Mutations in a minibinder modelled against a Rothia LppP/LprE family lipoprotein

The binder covers a patch of β-strands and adjoining loops on an LppP/LprE family lipoprotein from Rothia. This surface offers aromatic and aliphatic side chains for packing, and backbone groups for hydrogen bonding. All structures here are computed rather than measured, so every effect on binding is a prediction.

Target sequence: MPENIPTKNPELNTYDPCAEFSWITMDLKNGTGSSPAHLLFFSHGEFIGVAEQKPFGKFVPHRLSPTSVEVRYVYPKADECNACATGQAISVYTFDPQTRQVSRTGELPPVN

Starting binder, 76 residues: DAREFFRRLRKRFKNSSEDIRILFEALERQLERSGLSEERIETFLSSYEDEIDDSMSDEEIASVLLEILQELRSFR

Co-folded model of the target and the binder:
């Protein structure tokens, strides 16, 4: 059984209303541990968007700099159940203080 | 009415998780900073007031708040 990091973990949230760029992870459906979640971005306490419009089941953010975060998405490959997921996709989200936009580089889990 | 809508939610989220309170406070702040008149705020929120009731979980309500925040970014 693969090791999974919960996507809803308060110790992984970095919300700070004084920070140029911070985030929270939020399960916006039934509060089960397997529910998809969103990664919500903030700048100085202002909501500035979501990482992705589609919620994802498991992901682990890791701050790279004051304005960037690496997100490791975990997803089930073809023929895998959700509990046995081994797929990983790495994205980096970067906040541009001038435009106040967040851009993404890297990979996302396979979707439609 | 928008004032009663926010008063009820503020009371409800007083003891909720920090991340849900952060989302709610961001909505309040961004509406305040929007420059919208009270009338326009009422119009903007009118479609969402019926989507929230006391039987919903905090996560269900937070999902509606996220929709409101995303729509607010496009409303102006």
């Amino acid at each position: 059984m693969p090791e999974n990091i919960p996507t809803k973990n308060p110790e992984l949230n970095t919300y700070d209303p004084c920070a140029e760029f911070s985030w929270i992870t939020m399960d916006l459906k039934n509060g089960t541990g397997s529910s998809p979640a969103h990664l919500l971005f903030f700048s100085h306490g202002e909501f500035i968007g979501v990482a992705e419009q589609k919620p994802f089941g498991k992901f682990v953010p890791h701050r790279l700099s004051p304005t960037s975060v690496e997100v490791r998405y975990v997803y089930p490959k073809a023929d895998e159940c959700n509990a046995c997921a081994t797929g990983q996709a790495i994205s980096v989200y970067t906040f541009d203080p001038q435009t106040r936009q967040v851009s993404r580089t890297g990979e996302l889990p396979p979707v439609n | 009415d928008a004032r009663e809508f926010f008063r009820r939610l503020r009371k409800r989220f007083k003891n909720s998780s920090e991340d849900i309170r952060i989302l709610f406070e961001a909505l309040e702040r961004q509406l305040e900073r929007s420059g919208l008149s009270e009338e326009r705020i009422e119009t903007f929120l009118s479609s969402y007031e019926d989507e929230i009731d006391d039987s919903m979980s905090d996560e269900e309500i937070a999902s509606v708040l996220l929709e409101i925040l995303q729509e607010l970014r496009s409303f102006r």

Helices 2 and 4 of the binder form the starting interface. Helix 2 lies across target Y15, I24, M26 and F42 and reaches target G45, E46 and F47. Helix 4 also rests on target F47, along with target L28, H38, L40, I48 and V50. Below, residues belong to the binder unless assigned to the target. Each mutant is made from the running best and compared with it, beginning with the starting design.

Q30H is predicted to bind more weakly. In helix 2, Q30 lies against target E46 and F47 and hydrogen bonds to the backbone of the latter. Histidine only grazes these residues and loses the bond, while S63 and L66 lose contact with target L28. The shorter, stiffer side chain probably cannot place a polar group where glutamine does.

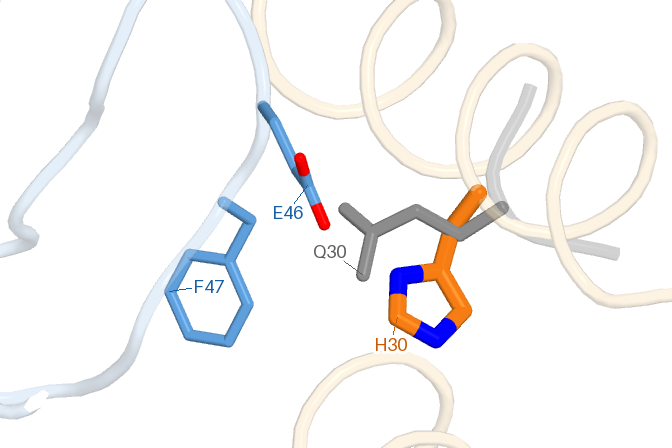
Q30H beside target E46 and F47, with the old side chain in gray, the new one in orange and target residues in blue. Each close-up shows one of several predicted models, with close polar atoms joined by dashes; only those that persist from model to model count as bonds in the text.

L69Q is predicted to bind much more weakly. L69, in helix 4, rests against the ring of target F47, whereas the mutant cannot be placed reliably on the target. A likely cause is that an amide is costly to bury without hydrogen-bond partners.

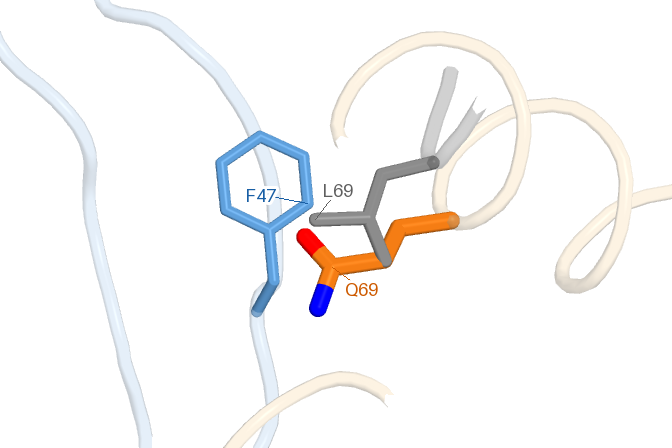
L69Q beside target F47.

With A26L, the design is expected to bind more weakly. A26, in helix 2, only brushes target F42, G45 and F47. Leucine packs against target F42, but the binder shifts, separating I22 from target Y15 and F42, and D19 from target I24. Although D19 gains a hydrogen bond to the backbone of target D27, the added bulk appears to disrupt more than it contributes.

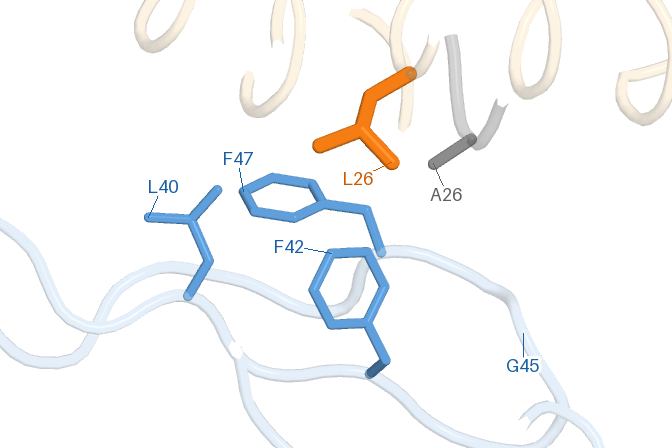
A26L with target L40, F42, G45 and F47.

A26P is also predicted to bind more weakly. Proline contacts target Y15 and F42, but the binder again moves, and D19 and I22 lose the same packing as with leucine. New contacts, including a hydrogen bond from R33 to the backbone of target H44, do not compensate. Proline lacks a backbone NH and may also distort the helix.

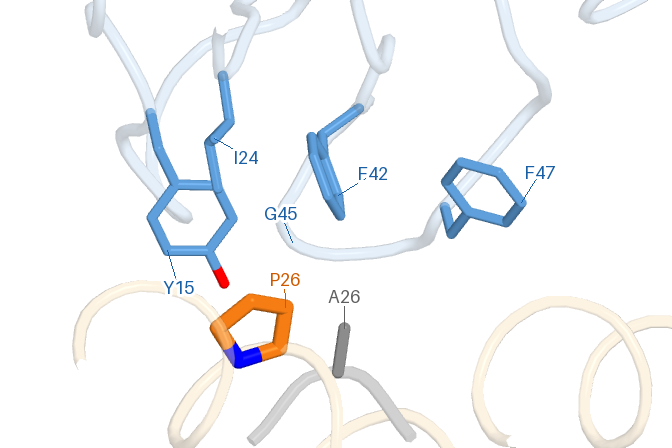
A26P with target Y15, I24, F42, G45 and F47.

I22L is predicted to bind more tightly and becomes the running best. From helix 2, isoleucine contacts target Y15, I24 and F42. Leucine keeps target Y15 and I24 but trades F42 for N13. A26 now settles against target Y15 and F42, and D19 leaves target I24 and bonds to the backbone of target D27. Some contacts go, including the hydrogen bond from R29 to the backbone of target G45. Moving the side-chain branch one carbon outward may let the helix seat better, and leucine also generally favors helices.

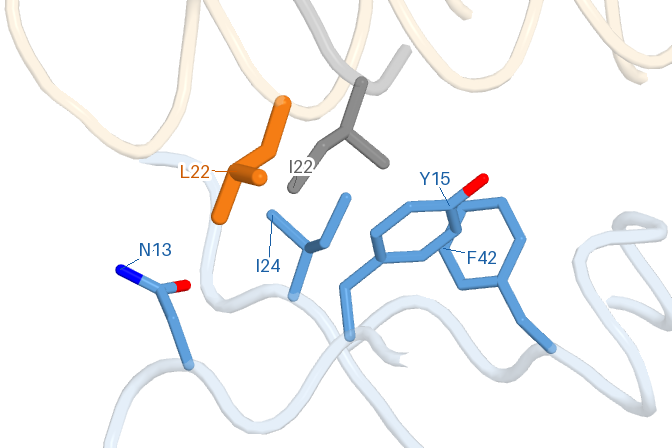
I22L with target N13, Y15, I24 and F42.

On this new background, L69I is expected to bind more weakly. Isoleucine retains leucine's contact with target F47 and adds target F42, but L66 loses its packing against target M26. Branching close to the backbone may alter how helix 4 sits, so an extra contact need not be a net gain.

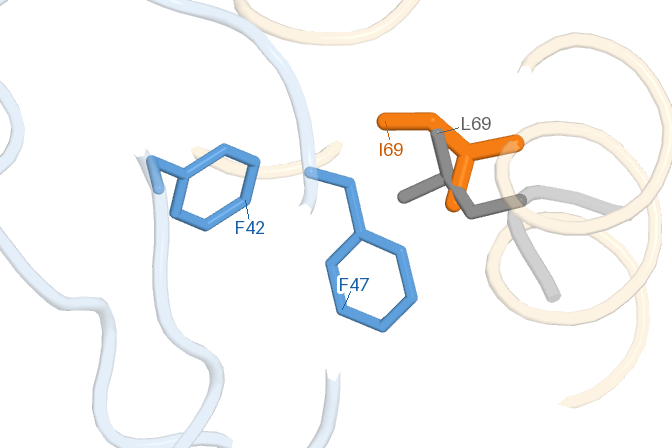
L69I beside target F42 and F47.

S63F leaves predicted binding essentially unchanged and is not kept. In the running best, this helix 4 serine has only a glancing contact with target L28. Phenylalanine packs against that loop residue, but the added nonpolar contact seems to be worth little.

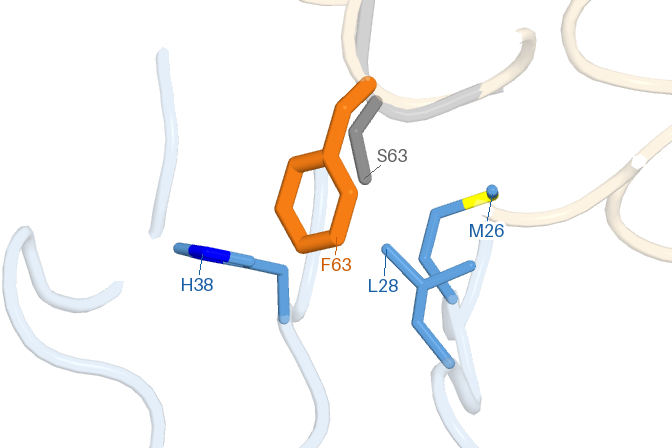
S63F with target M26, L28 and H38.

L69F is likewise predicted to bind about as tightly as the running best, so leucine stays. The ring contacts target F42 as well as F47, and L23 gains packing against target I24. Together, the substitutions here suggest that position 69 needs a nonpolar side chain and has room for a larger one, but suits a β-branched shape poorly.

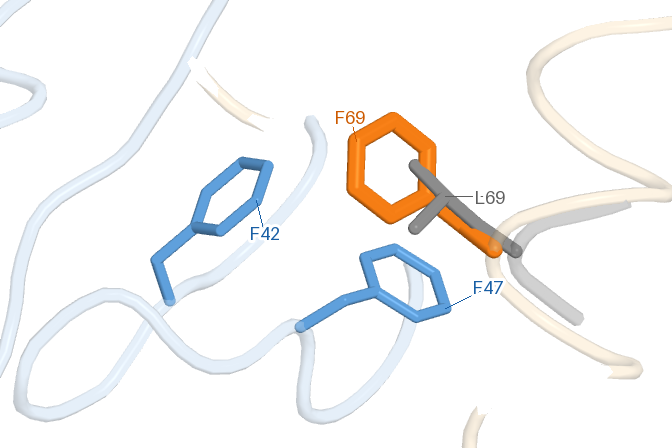
L69F beside target F42 and F47.

R29E makes no appreciable difference to predicted binding and is not carried forward. R29, in helix 2, lies against target P17. Glutamate keeps that contact and adds target G45, while E18 comes against target N13. Tolerance of the charge reversal suggests that a positive charge is not what this site requires.

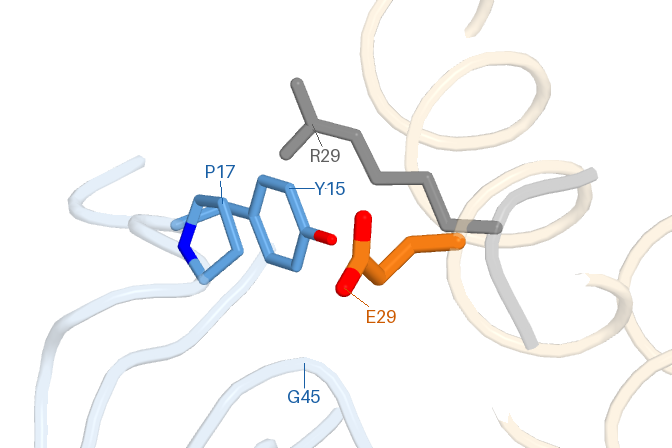
R29E with target Y15, P17 and G45.

For L22F, the prediction is that it binds more weakly. Where leucine contacts target N13, Y15 and I24, phenylalanine lies among target P2, N4, I5, P6, I24, M26 and F42 in a shifted pose. A26 loses target Y15 and F42, and R29 loses target P17. E25 hydrogen bonds to target N4 but also approaches the like charge of target E3. The ring seems to find room only by displacing the helix.

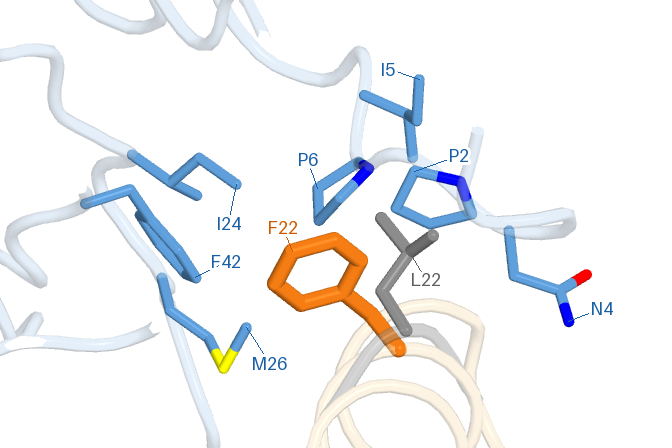
L22F, with the old binder laid onto the new pose, among target P2, N4, I5, P6, I24, M26 and F42.

A26E is predicted to bind far more weakly. Alanine now sits against target Y15 and F42, and with glutamate no dependable pose emerges. A carboxylate would probably be both crowded and stripped of water between these rings. Like leucine and proline on the earlier background, it points to a site suited to a small residue.

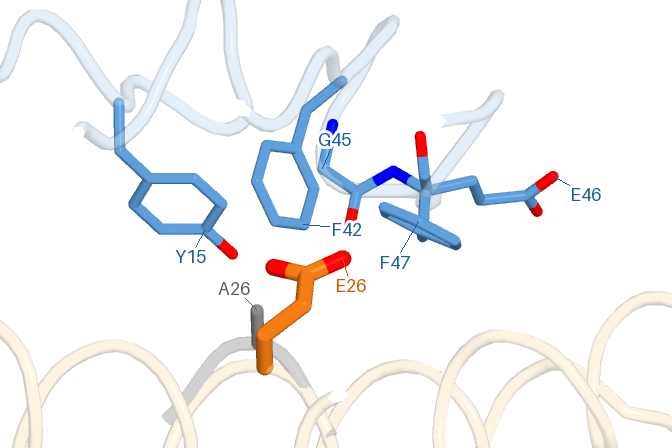
A26E, laid onto the earlier design's pose, with target Y15, F42, G45, E46 and F47.

The L66K mutant is expected to bind much more weakly. L66, in helix 4, packs against target M26, L40 and F47. Lysine keeps target M26 and hydrogen bonds to target H38, but gives up target L40 and F47. Neither its bond nor one gained between R73 and the backbone of target I48 offsets the change, probably because a charged group is a poor substitute for leucine in this hydrophobic cluster.

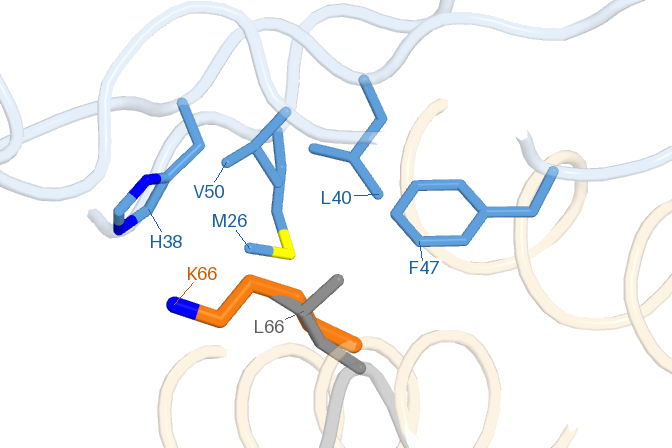
L66K with target M26, H38, L40, F47 and V50.

L23Y is predicted to bind far more weakly. L23 packs from helix 2 against target M26, while the tyrosine mutant has no well-defined placement. There are therefore no new contacts to explain the loss, although a large ring with a hydroxyl may simply not fit.

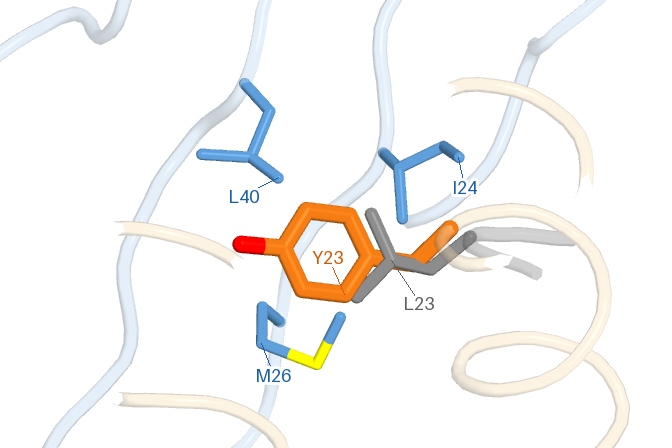
L23Y with target I24, M26 and L40.

R29K, despite preserving the charge, is predicted to bind more weakly. Arginine rests on target P17, whereas lysine only skims target Y15 and P17. Since glutamate keeps this packing and is tolerated, contact with the proline appears to matter more than the sign of the charge.

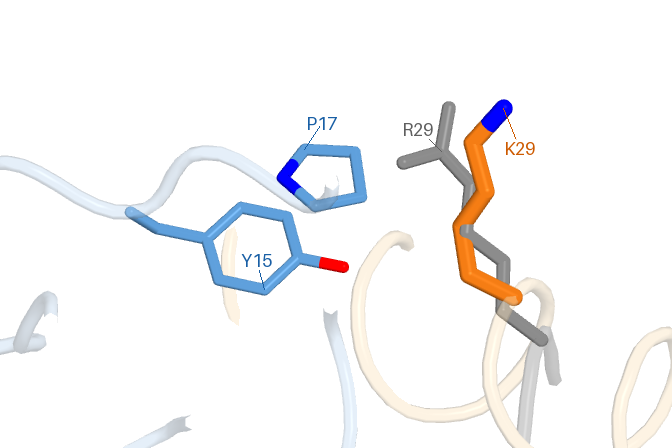
R29K beside target Y15 and P17.

I20Y is predicted to bind much more tightly and becomes the running best. I20, in helix 2, has no persistent contact with the target. Tyrosine packs against target M26 and hydrogen bonds to the backbone of target D27, and R73 gains a bond to the backbone of target I48. The longer side chain plausibly bridges a gap, offering a ring to the methionine and a hydroxyl to the strand, although these contributions are not separated.

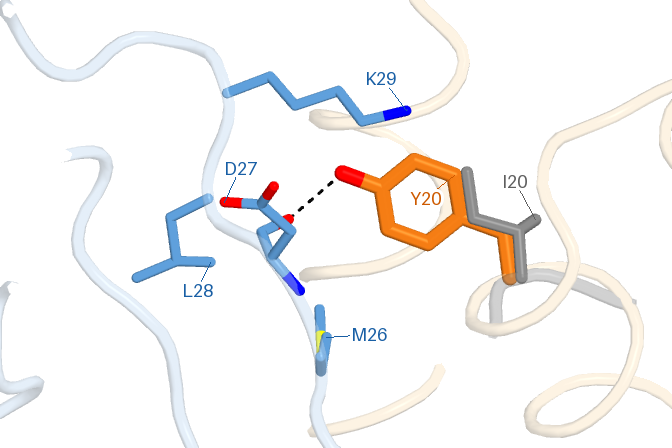
I20Y with target M26, D27, L28 and K29.

Made on the design carrying Y20, D19E is expected to bind much more weakly. Aspartate, in helix 2, packs against target M26 and hydrogen bonds to the backbone of target D27. Glutamate loses both interactions and brings its negative charge near that of target D27. Y20 also loses its backbone bond, and gains elsewhere, such as L22 against target Y15, do not make up the difference. One extra methylene appears to turn a well-placed polar contact into repulsion.

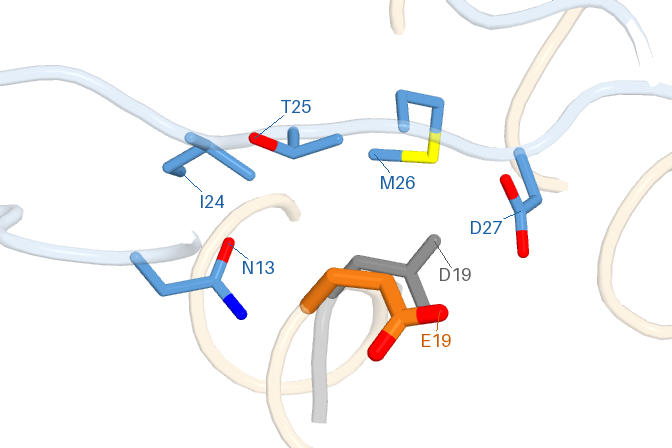
D19E with target N13, I24, T25, M26 and D27.

The best design overall is I20Y/I22L, which has a confidently modelled interface and is predicted to bind much more tightly than the starting design.

Final binder: DAREFFRRLRKRFKNSSEDYRLLFEALERQLERSGLSEERIETFLSSYEDEIDDSMSDEEIASVLLEILQELRSFR

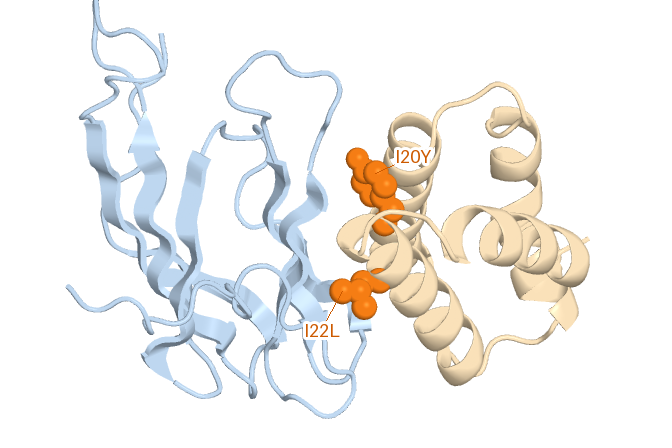
The final complex, with the target in pale blue, the binder in pale orange and side chains that differ from the start as orange spheres.

Against this target, the predictions favor nonpolar packing over M26, L40, F42 and F47, bordered by hydrogen bonds to its backbone. On binder helix 2, they favor a short aspartate at 19 and tyrosine at 20, both engaging target M26 and the backbone of target D27. Leucine suits 22 and 23, and a small alanine suits 26, against target Y15 and F42. Position 29 accepts arginine or glutamate resting on target P17, and glutamine at 30 reaches the backbone of target F47. On helix 4, leucine is favored at 66 and leucine or phenylalanine at 69, while 63 accepts serine or phenylalanine. Q70 and R73 also cover target F47, and R76 forms a salt bridge with target E46, but these positions are untested.

The predictions disfavor polar or charged replacements for the leucines at 66 and 69, β-branching at 22 and 69, aromatic rings at 22 and 23, and larger residues or proline at 26. They also count against glutamate at 19, lysine at 29 and histidine at 30. Throughout, they favor side chains that fit while leaving their neighbors seated, rather than those that merely touch more of the target.